Side-chain edits to a minibinder against a GNAT-family acetyltransferase

The target is a GNAT-family acetyltransferase from Hyphomicrobiales, or possibly one domain of it: MIIEQERCTAAPTLKGERIIMRAHQASDFDACCALWADPDVVRYISGKPSSPTDTWGRILKYAGHWSLSGFGYWAVIEKDTGELIGDVGFSDFKRDITPSLDGLAEAGWVISPKFHGKGYAREAVELGLSWLKDSRLFPEAHCIIAPENKASVTLAERVGFEKYTDGTYMGSPTVFMKQSFT

The starting design is a minibinder of 72 residues: GRMSAKEFLEENYGYKNEEDYEDLIEFGPEQLEEFFEALEPEDLQELAELLREYVDEEDFTEAQREFLRRVQ

A model of the two together, with the target as the first chain:
Amino acid sequence: MIIEQERCTAAPTLKGERIIMRAHQASDFDACCALWADPDVVRYISGKPSSPTDTWGRILKYAGHWSLSGFGYWAVIEKDTGELIGDVGFSDFKRDITPSLDGLAEAGWVISPKFHGKGYAREAVELGLSWLKDSRLFPEAHCIIAPENKASVTLAERVGFEKYTDGTYMGSPTVFMKQSFT
Amino acid sequence: GRMSAKEFLEENYGYKNEEDYEDLIEFGPEQLEEFFEALEPEDLQELAELLREYVDEEDFTEAQREFLRRVQ
């Protein structure tokens, strides 16, 4: 009798129309450094470009989250060039936040500004949501977004998230959104 | 030759139907400067009209507001 399928210990490879989503590798370090040092990337997250040390910690956290939890973030690769263009996925960050997101799948997405406006973020988030729904790990996904980040709120709505409350994170207003996998 | 804003969006950004224009809200300085380099003033006015049509005024980023000021 097989009660449960083997869970993932690393990100599975997902193939979209223009992108491949795969596990982060140590060789992604330089590309991730370029991504997370960009002021436009971090504007609505930390507000500060990430150091190489912080970026390495992020890559390790991505791998560790898959290993410990069976879900996580993917590196987003543009098929034609092989270029890493973003980090997209789900995490349980254990945030000190109200209302709590502990034990929930919190979606997040970052796409290189060079690739903005071309639908890559939507393609990546839709691909990740499809995987999460098929995994049966969660009955829904959540995200939090700074209300002034209008592009991300719009994207979240386009891929099926709906606002359910306002809250605070680190002293700043935050919009809480969710999508049920009915 | 000369390319309209819609033609540039179709050829370089893959816009094919109305819902693709919702992605204009993602335009930052890098995209907007690309259009300044590629389009004539009257075609830049077309892009400004598209921004106003598909992005609510309250949702404009500072880059988009600066672009709109530059094309006036």

The site centers on a target loop containing P113, K114, H116, G117, K118 and G119, alongside the helical residues R122, K150, A151, T154 and R158. Glycine has no side chain, so the loop leaves its backbone open to hydrogen bonds and close packing, while the lysines and arginines supply positive charge.

In the starting design, binder Y13, Y15, D23, E26 and F27 gather around target G117, and binder Q31 meets target P113 and H116. On the binder's second helix, E19, E22 and D23 engage target R158, and I25 rests against target K150, A151 and T154. Binder D59 forms a salt bridge with target K150.

Every structure and every change in binding described here is a computational prediction, and none has been measured. Each mutant is made from the best design so far, called the template, and is compared with it.

1. The predicted annotation for N12->H + F36->E is affinity-enhancing. Binder position 12, in the first helix, only grazes target K118 as either asparagine or histidine. Position 36, in the third helix, trades an aromatic ring for a negative charge and has no lasting contact with the target in either form. The contacts do not explain the gain, and neither edit can be credited alone. Both are carried into the new template.

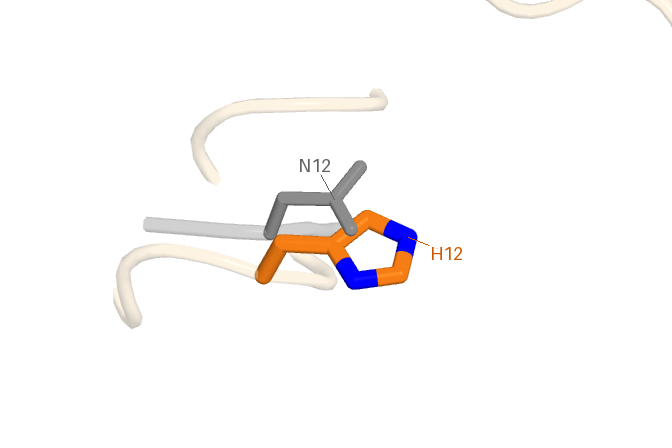
Close-up of N12->H with the old side chain in gray and the new one in orange; target residues are blue in these views, but none is near enough to be drawn here. Only one of the repeated predictions is pictured each time, with dashes for its possible hydrogen bonds; a bond that most other predictions lack is treated as absent in the text.

2. What happens to predicted binding with F27->N is that it falls sharply. Binder F27 sits in the loop between the second and third helices and lies against target G117. The mutant cannot be placed on the target with confidence, so its contacts are unknown. A plausible reading is that the bare glycine backbone suits a broad, flat ring, which a small polar amide cannot replace. The template keeps F27.

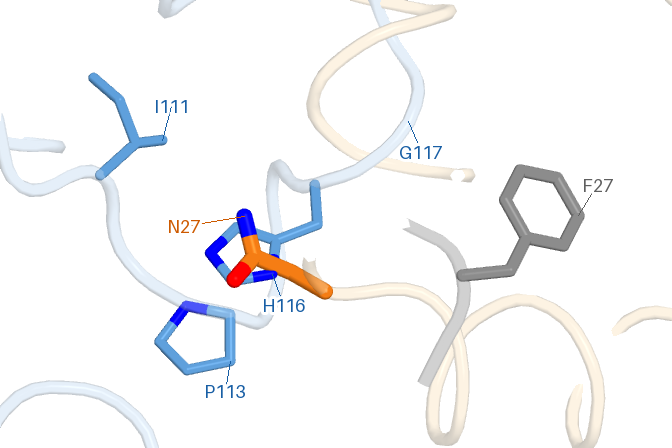
F27->N, with the mutant laid onto the template's pose beside target I111, P113, H116 and G117.

3. With Q31->N, the binder is expected to bind less tightly. From the third helix, Q31 hydrogen-bonds to the backbone of target P113 and leans on target H116. N31 bonds to the H116 backbone instead, giving up both the P113 bond and the packing. Asparagine carries the same amide on a chain one carbon shorter, which suggests that reach matters here. Q31 stays.

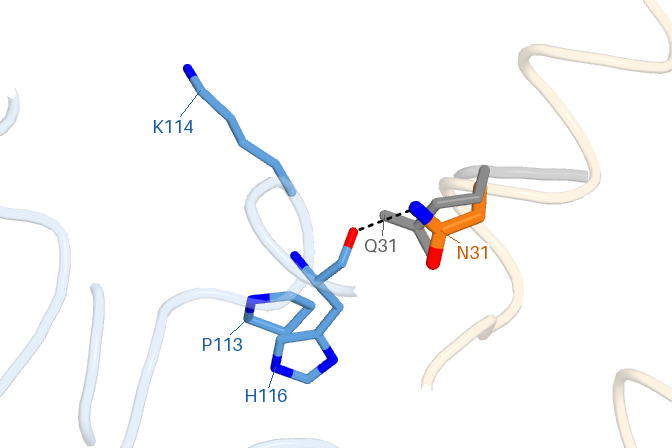
Q31->N beside target P113, K114 and H116.

4. The predicted annotation for F27->M is affinity-reducing. Methionine still lies against target G117, as the phenylalanine does. Binder E30 also ceases to sit near the like-charged target D38, which should if anything help. The loss therefore seems to reflect the kind of packing at position 27: a flexible hydrophobic chain may cover the glycine less well than a rigid ring. The template is unchanged.

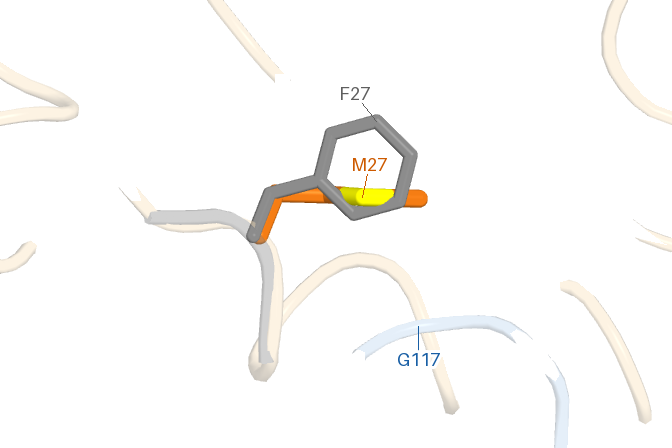
F27->M next to target G117.

5. With E19->L, modelled binding goes down. Binder residue 19 hydrogen-bonds to target R158 through its own backbone, and leucine preserves that bond. The close approach of binder E30 to target D38 again disappears, so the contacts offer no clear cause. One possibility is that a hydrophobic side chain is poorly suited to this charged part of the site. E19 is retained.

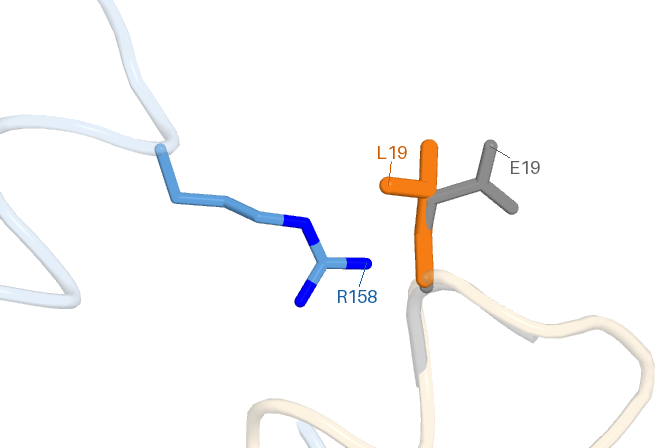
E19->L next to target R158.

6. With Y13->M, the binder is expected to hold the target less tightly. Y13, in the first helix, spans target G117 and K118, whereas M13 reaches only K118. The tyrosine ring probably has the shape to cover both residues, and methionine leaves the glycine with less cover. The template keeps Y13.

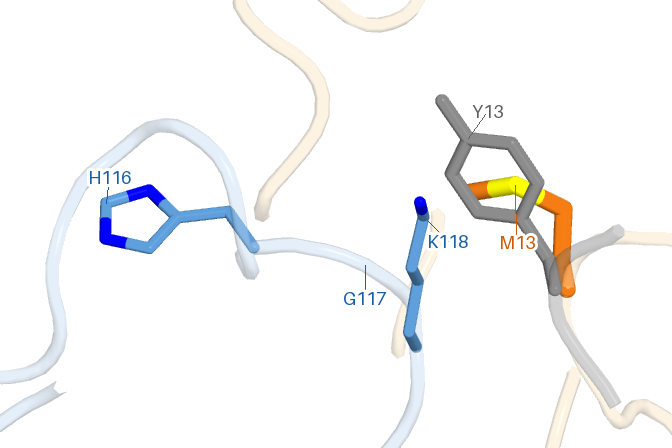
Y13->M with target H116, G117 and K118.

7. The computed annotation for E30->Y is affinity-enhancing. E30, in the binder's third helix, touches target P113 but puts a negative charge near target D38 and D40. Tyrosine removes that charge, keeps the P113 contact and extends the packing to target K114. Elsewhere, binder E19 gains a salt bridge to target R122. Relief of repulsion and better packing may both contribute, since aromatic rings sit well against proline and the hydrocarbon part of lysine. Even a largely positive site can have an acidic edge. Y30 joins the template.

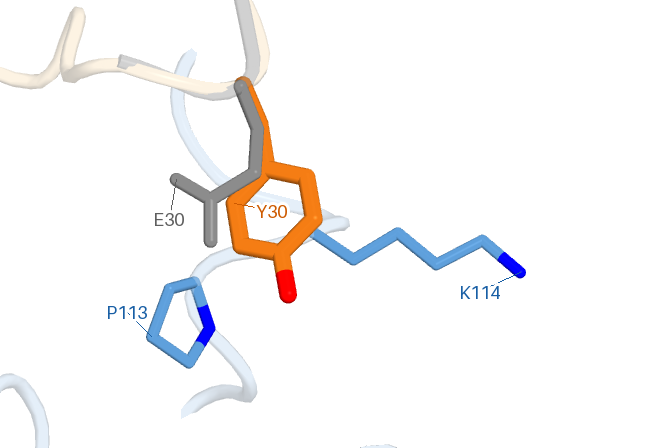
E30->Y beside target P113 and K114.

8. What happens to predicted binding with E26->H is that it drops steeply. E26, in the second helix, fits against target H116 and G117 and hydrogen-bonds to the G117 backbone. Histidine gives all this up and rests on target A151. The disturbance spreads along the helix: binder E22 stops packing against target R158, and binder D23 loses its packing with target G117 and a hydrogen bond that it makes in the template to the target G119 backbone. Glutamate at position 26 appears to help seat its neighbors, and it stays.

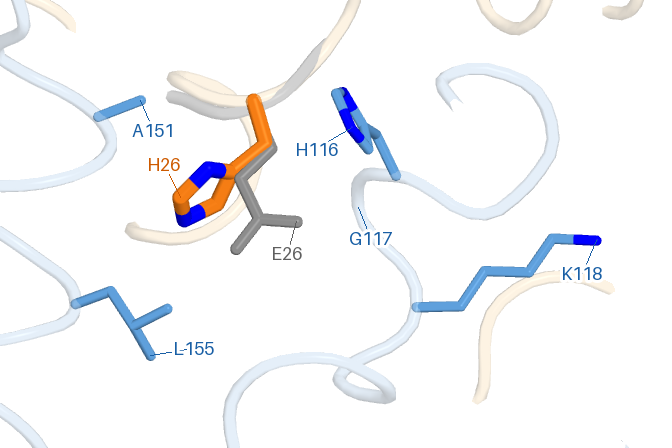
E26->H among target H116, G117, K118, A151 and L155.

9. With E26->S + F27->M, the binder is expected to bind far less tightly. The short serine only brushes target H116, G117 and A151 and lacks glutamate's hydrogen bond, while M27 remains against G117. The charges rearrange as well. Binder D20 gains salt bridges to target R122 and R158, and binder D23 pairs with R122, but binder E19 loses R122 and binder E22 loses its packing with R158. The new salt bridges evidently do not make up for the losses. F27->M is already unfavorable alone, and the larger drop here suggests an added cost from serine, although the template has changed in between. Neither edit is kept.

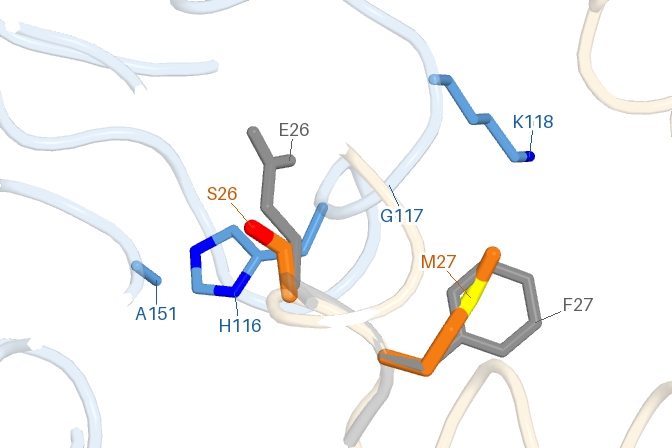
E26->S + F27->M with target H116, G117, K118 and A151.

10. The predicted annotation for Q31->E is strongly affinity-reducing. In the current template, Q31 hydrogen-bonds to the backbones of target P113 and H116 and packs against H116. No reliable bound arrangement emerges for the mutant, so any explanation rests on chemistry. Glutamate has almost the shape of glutamine, but it cannot donate a hydrogen bond to a backbone carbonyl, and its charge is costly to shield from water. Together with Q31->N, this suggests that the position needs both the amide and the length. Q31 remains.

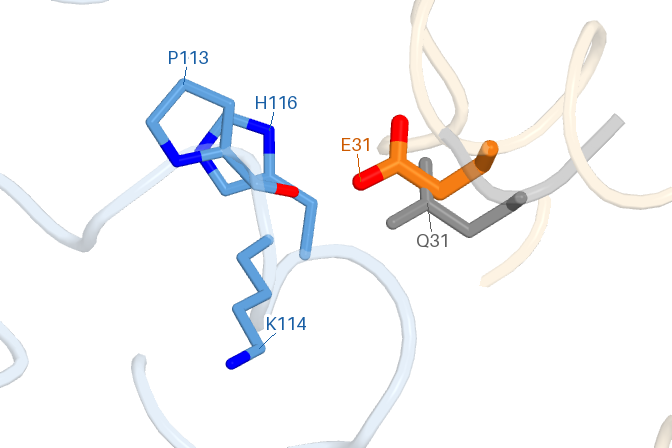
Q31->E with target P113, K114 and H116.

11. With E26->T + Y30->V, computed binding goes down by a wide margin. T26 keeps the contact with target H116 and the bond to the target G117 backbone, but no longer packs against G117. V30 just skims target K114, where tyrosine covers both P113 and K114. Binder D23 also loses its bond to target G119. Both new side chains are short and branch close to the backbone, which tends to suit helices poorly and probably leaves the interface underfilled. The loss cannot be divided between the edits, and both are dropped.

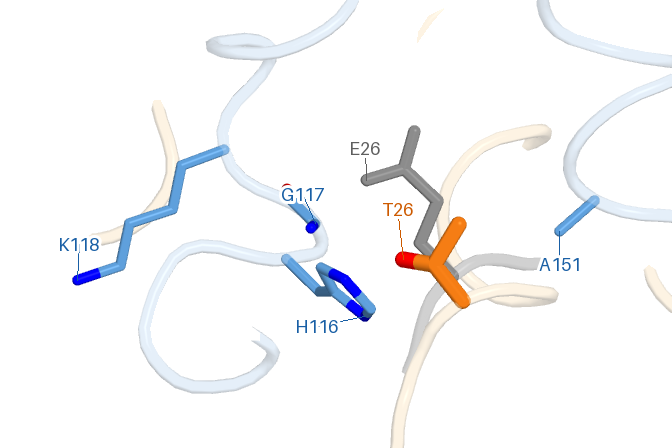
E26->T near target H116, G117, K118 and A151.

12. With E19->Q, the binder is expected to bind about as tightly as before. Q19 keeps the backbone hydrogen bond to target R158 but, being neutral, loses the salt bridge to target R122. Binder D23 pairs with R122 instead, which may compensate. The charge at position 19 thus seems dispensable when a polar side chain of similar size takes over. With no clear gain, the template keeps E19.

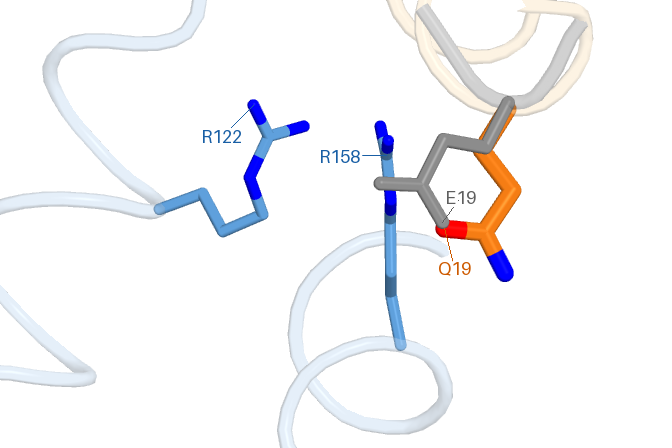
E19->Q with target R122 and R158.

13. The modelled annotation for E19->Y is affinity-reducing. Tyrosine keeps the backbone bond to target R158 and adds packing against that arginine, while the salt bridge to target R122 again passes to binder D23. Glutamine tolerates the same exchange, so lost charge alone is an unlikely cause. Taken with the leucine result, this hints that position 19 prefers a flexible polar side chain to a more hydrophobic one, even one that adds contact. The edit is not carried forward.

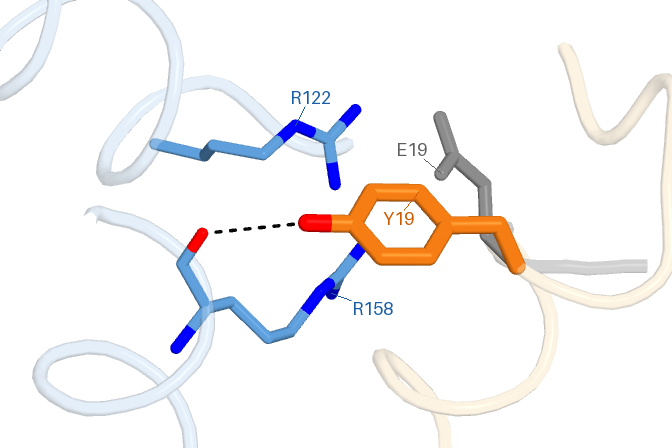
E19->Y with target R122 and R158.

14. What happens to predicted binding with Y15->W + E26->N is that it falls a long way. In the loop after the binder's first helix, W15 preserves tyrosine's hydrogen bond to the target G117 backbone. N26 bonds to target H116 and packs against H116 and A151, but abandons G117. Binder E19 loses its salt bridge to target R122, and binder E22 and D23 lose their packing with target R158 and G117, respectively. The resemblance to E26->H points toward position 26, though a cost from the bulkier tryptophan cannot be excluded. The template takes neither edit.

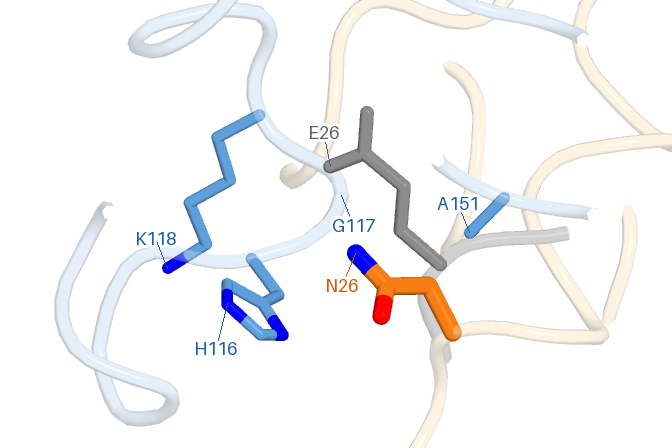
E26->N beside target H116, G117, K118 and A151.

15. With T61->N, the binder is expected to bind more tightly. Position 61 lies in a binder loop, and neither threonine nor asparagine makes a persistent contact with the target, so the contacts do not account for the gain. Asparagine adopts turn conformations readily and might help the loop that presents binder D59 to target K150, but that is conjecture. N61 enters the template.

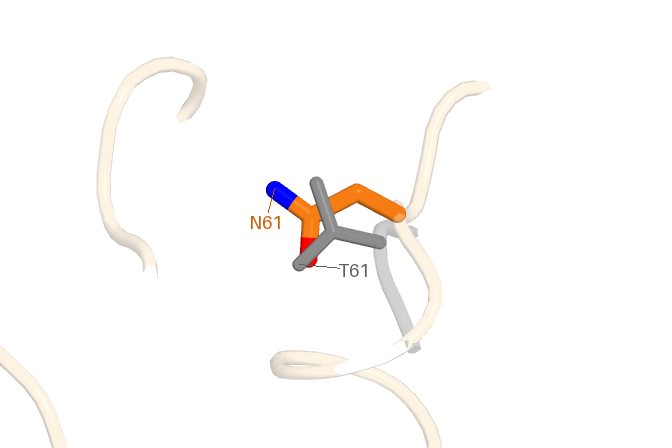
T61->N, with no target residue near enough to be drawn.

16. The predicted annotation for Y13->W is strongly affinity-reducing. Tryptophan lies against target G117 and K118, just as tyrosine does. The visible changes are at target R158, which gains a salt bridge from binder D20 and loses the packing of binder E22. These shifts hardly explain so large a loss, though the bigger ring may nudge the binder out of its best seating. Since methionine also fares worse, position 13 seems to need a ring of about tyrosine's size. Y13 stays.

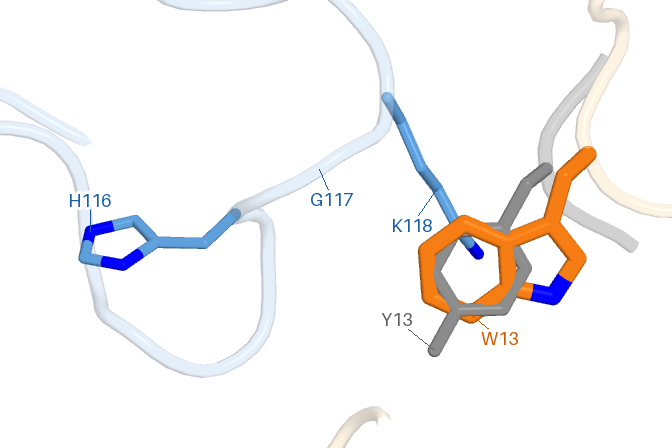
Y13->W with target H116, G117 and K118.

The best design overall is mutant 15, which carries N12->H + E30->Y + F36->E + T61->N. It is predicted to bind far better than the starting design, and its interface is modelled with confidence. Its sequence is: GRMSAKEFLEEHYGYKNEEDYEDLIEFGPYQLEEFEEALEPEDLQELAELLREYVDEEDFNEAQREFLRRVQ

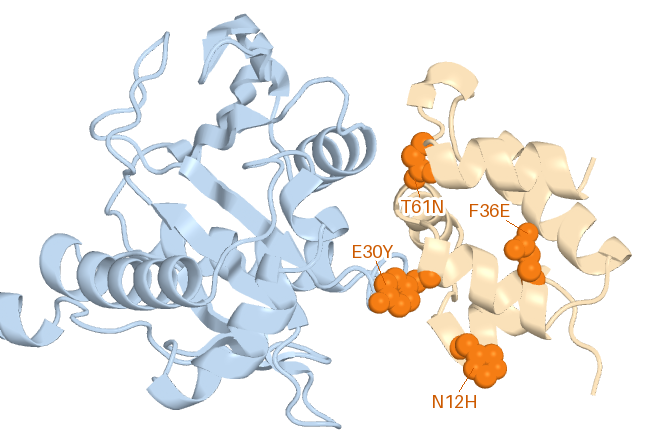
The whole final complex, with the target in pale blue, the binder in pale orange and the side chains that differ from the start as orange spheres.

The predictions favor a binder that fits closely around the target loop from P113 to G119 and hydrogen-bonds to its backbone. On the binder, this means tyrosine at 13 and phenylalanine at 27 to cover target G117, glutamate at 26 to pack and bond there, and glutamine at 31 to reach the backbones of target P113 and H116. Binder Y15 adds a bond to G117, though it is never edited alone. At position 30, an uncharged aromatic ring against target P113 and K114 is favored over an acid near target D38 and D40.

Around this core, the favored design sets acidic E22 and D23 against target R158, D59 against target K150, and hydrophobic I25 on target K150, A151 and T154. These roles rest on modelled contacts alone, because no mutant tests them. Binder position 19 does about equally well with glutamate or glutamine. H12 with E36, and separately N61, are favored for reasons the contacts do not reveal.

The predictions argue against methionine or tryptophan at binder position 13, leucine or tyrosine at 19, replacing the glutamate at 26, removing the ring at 27, and shortening or charging the amide at 31. In these models, extra salt bridges to the target's arginines do not rescue a design that gives up its close fit to the loop.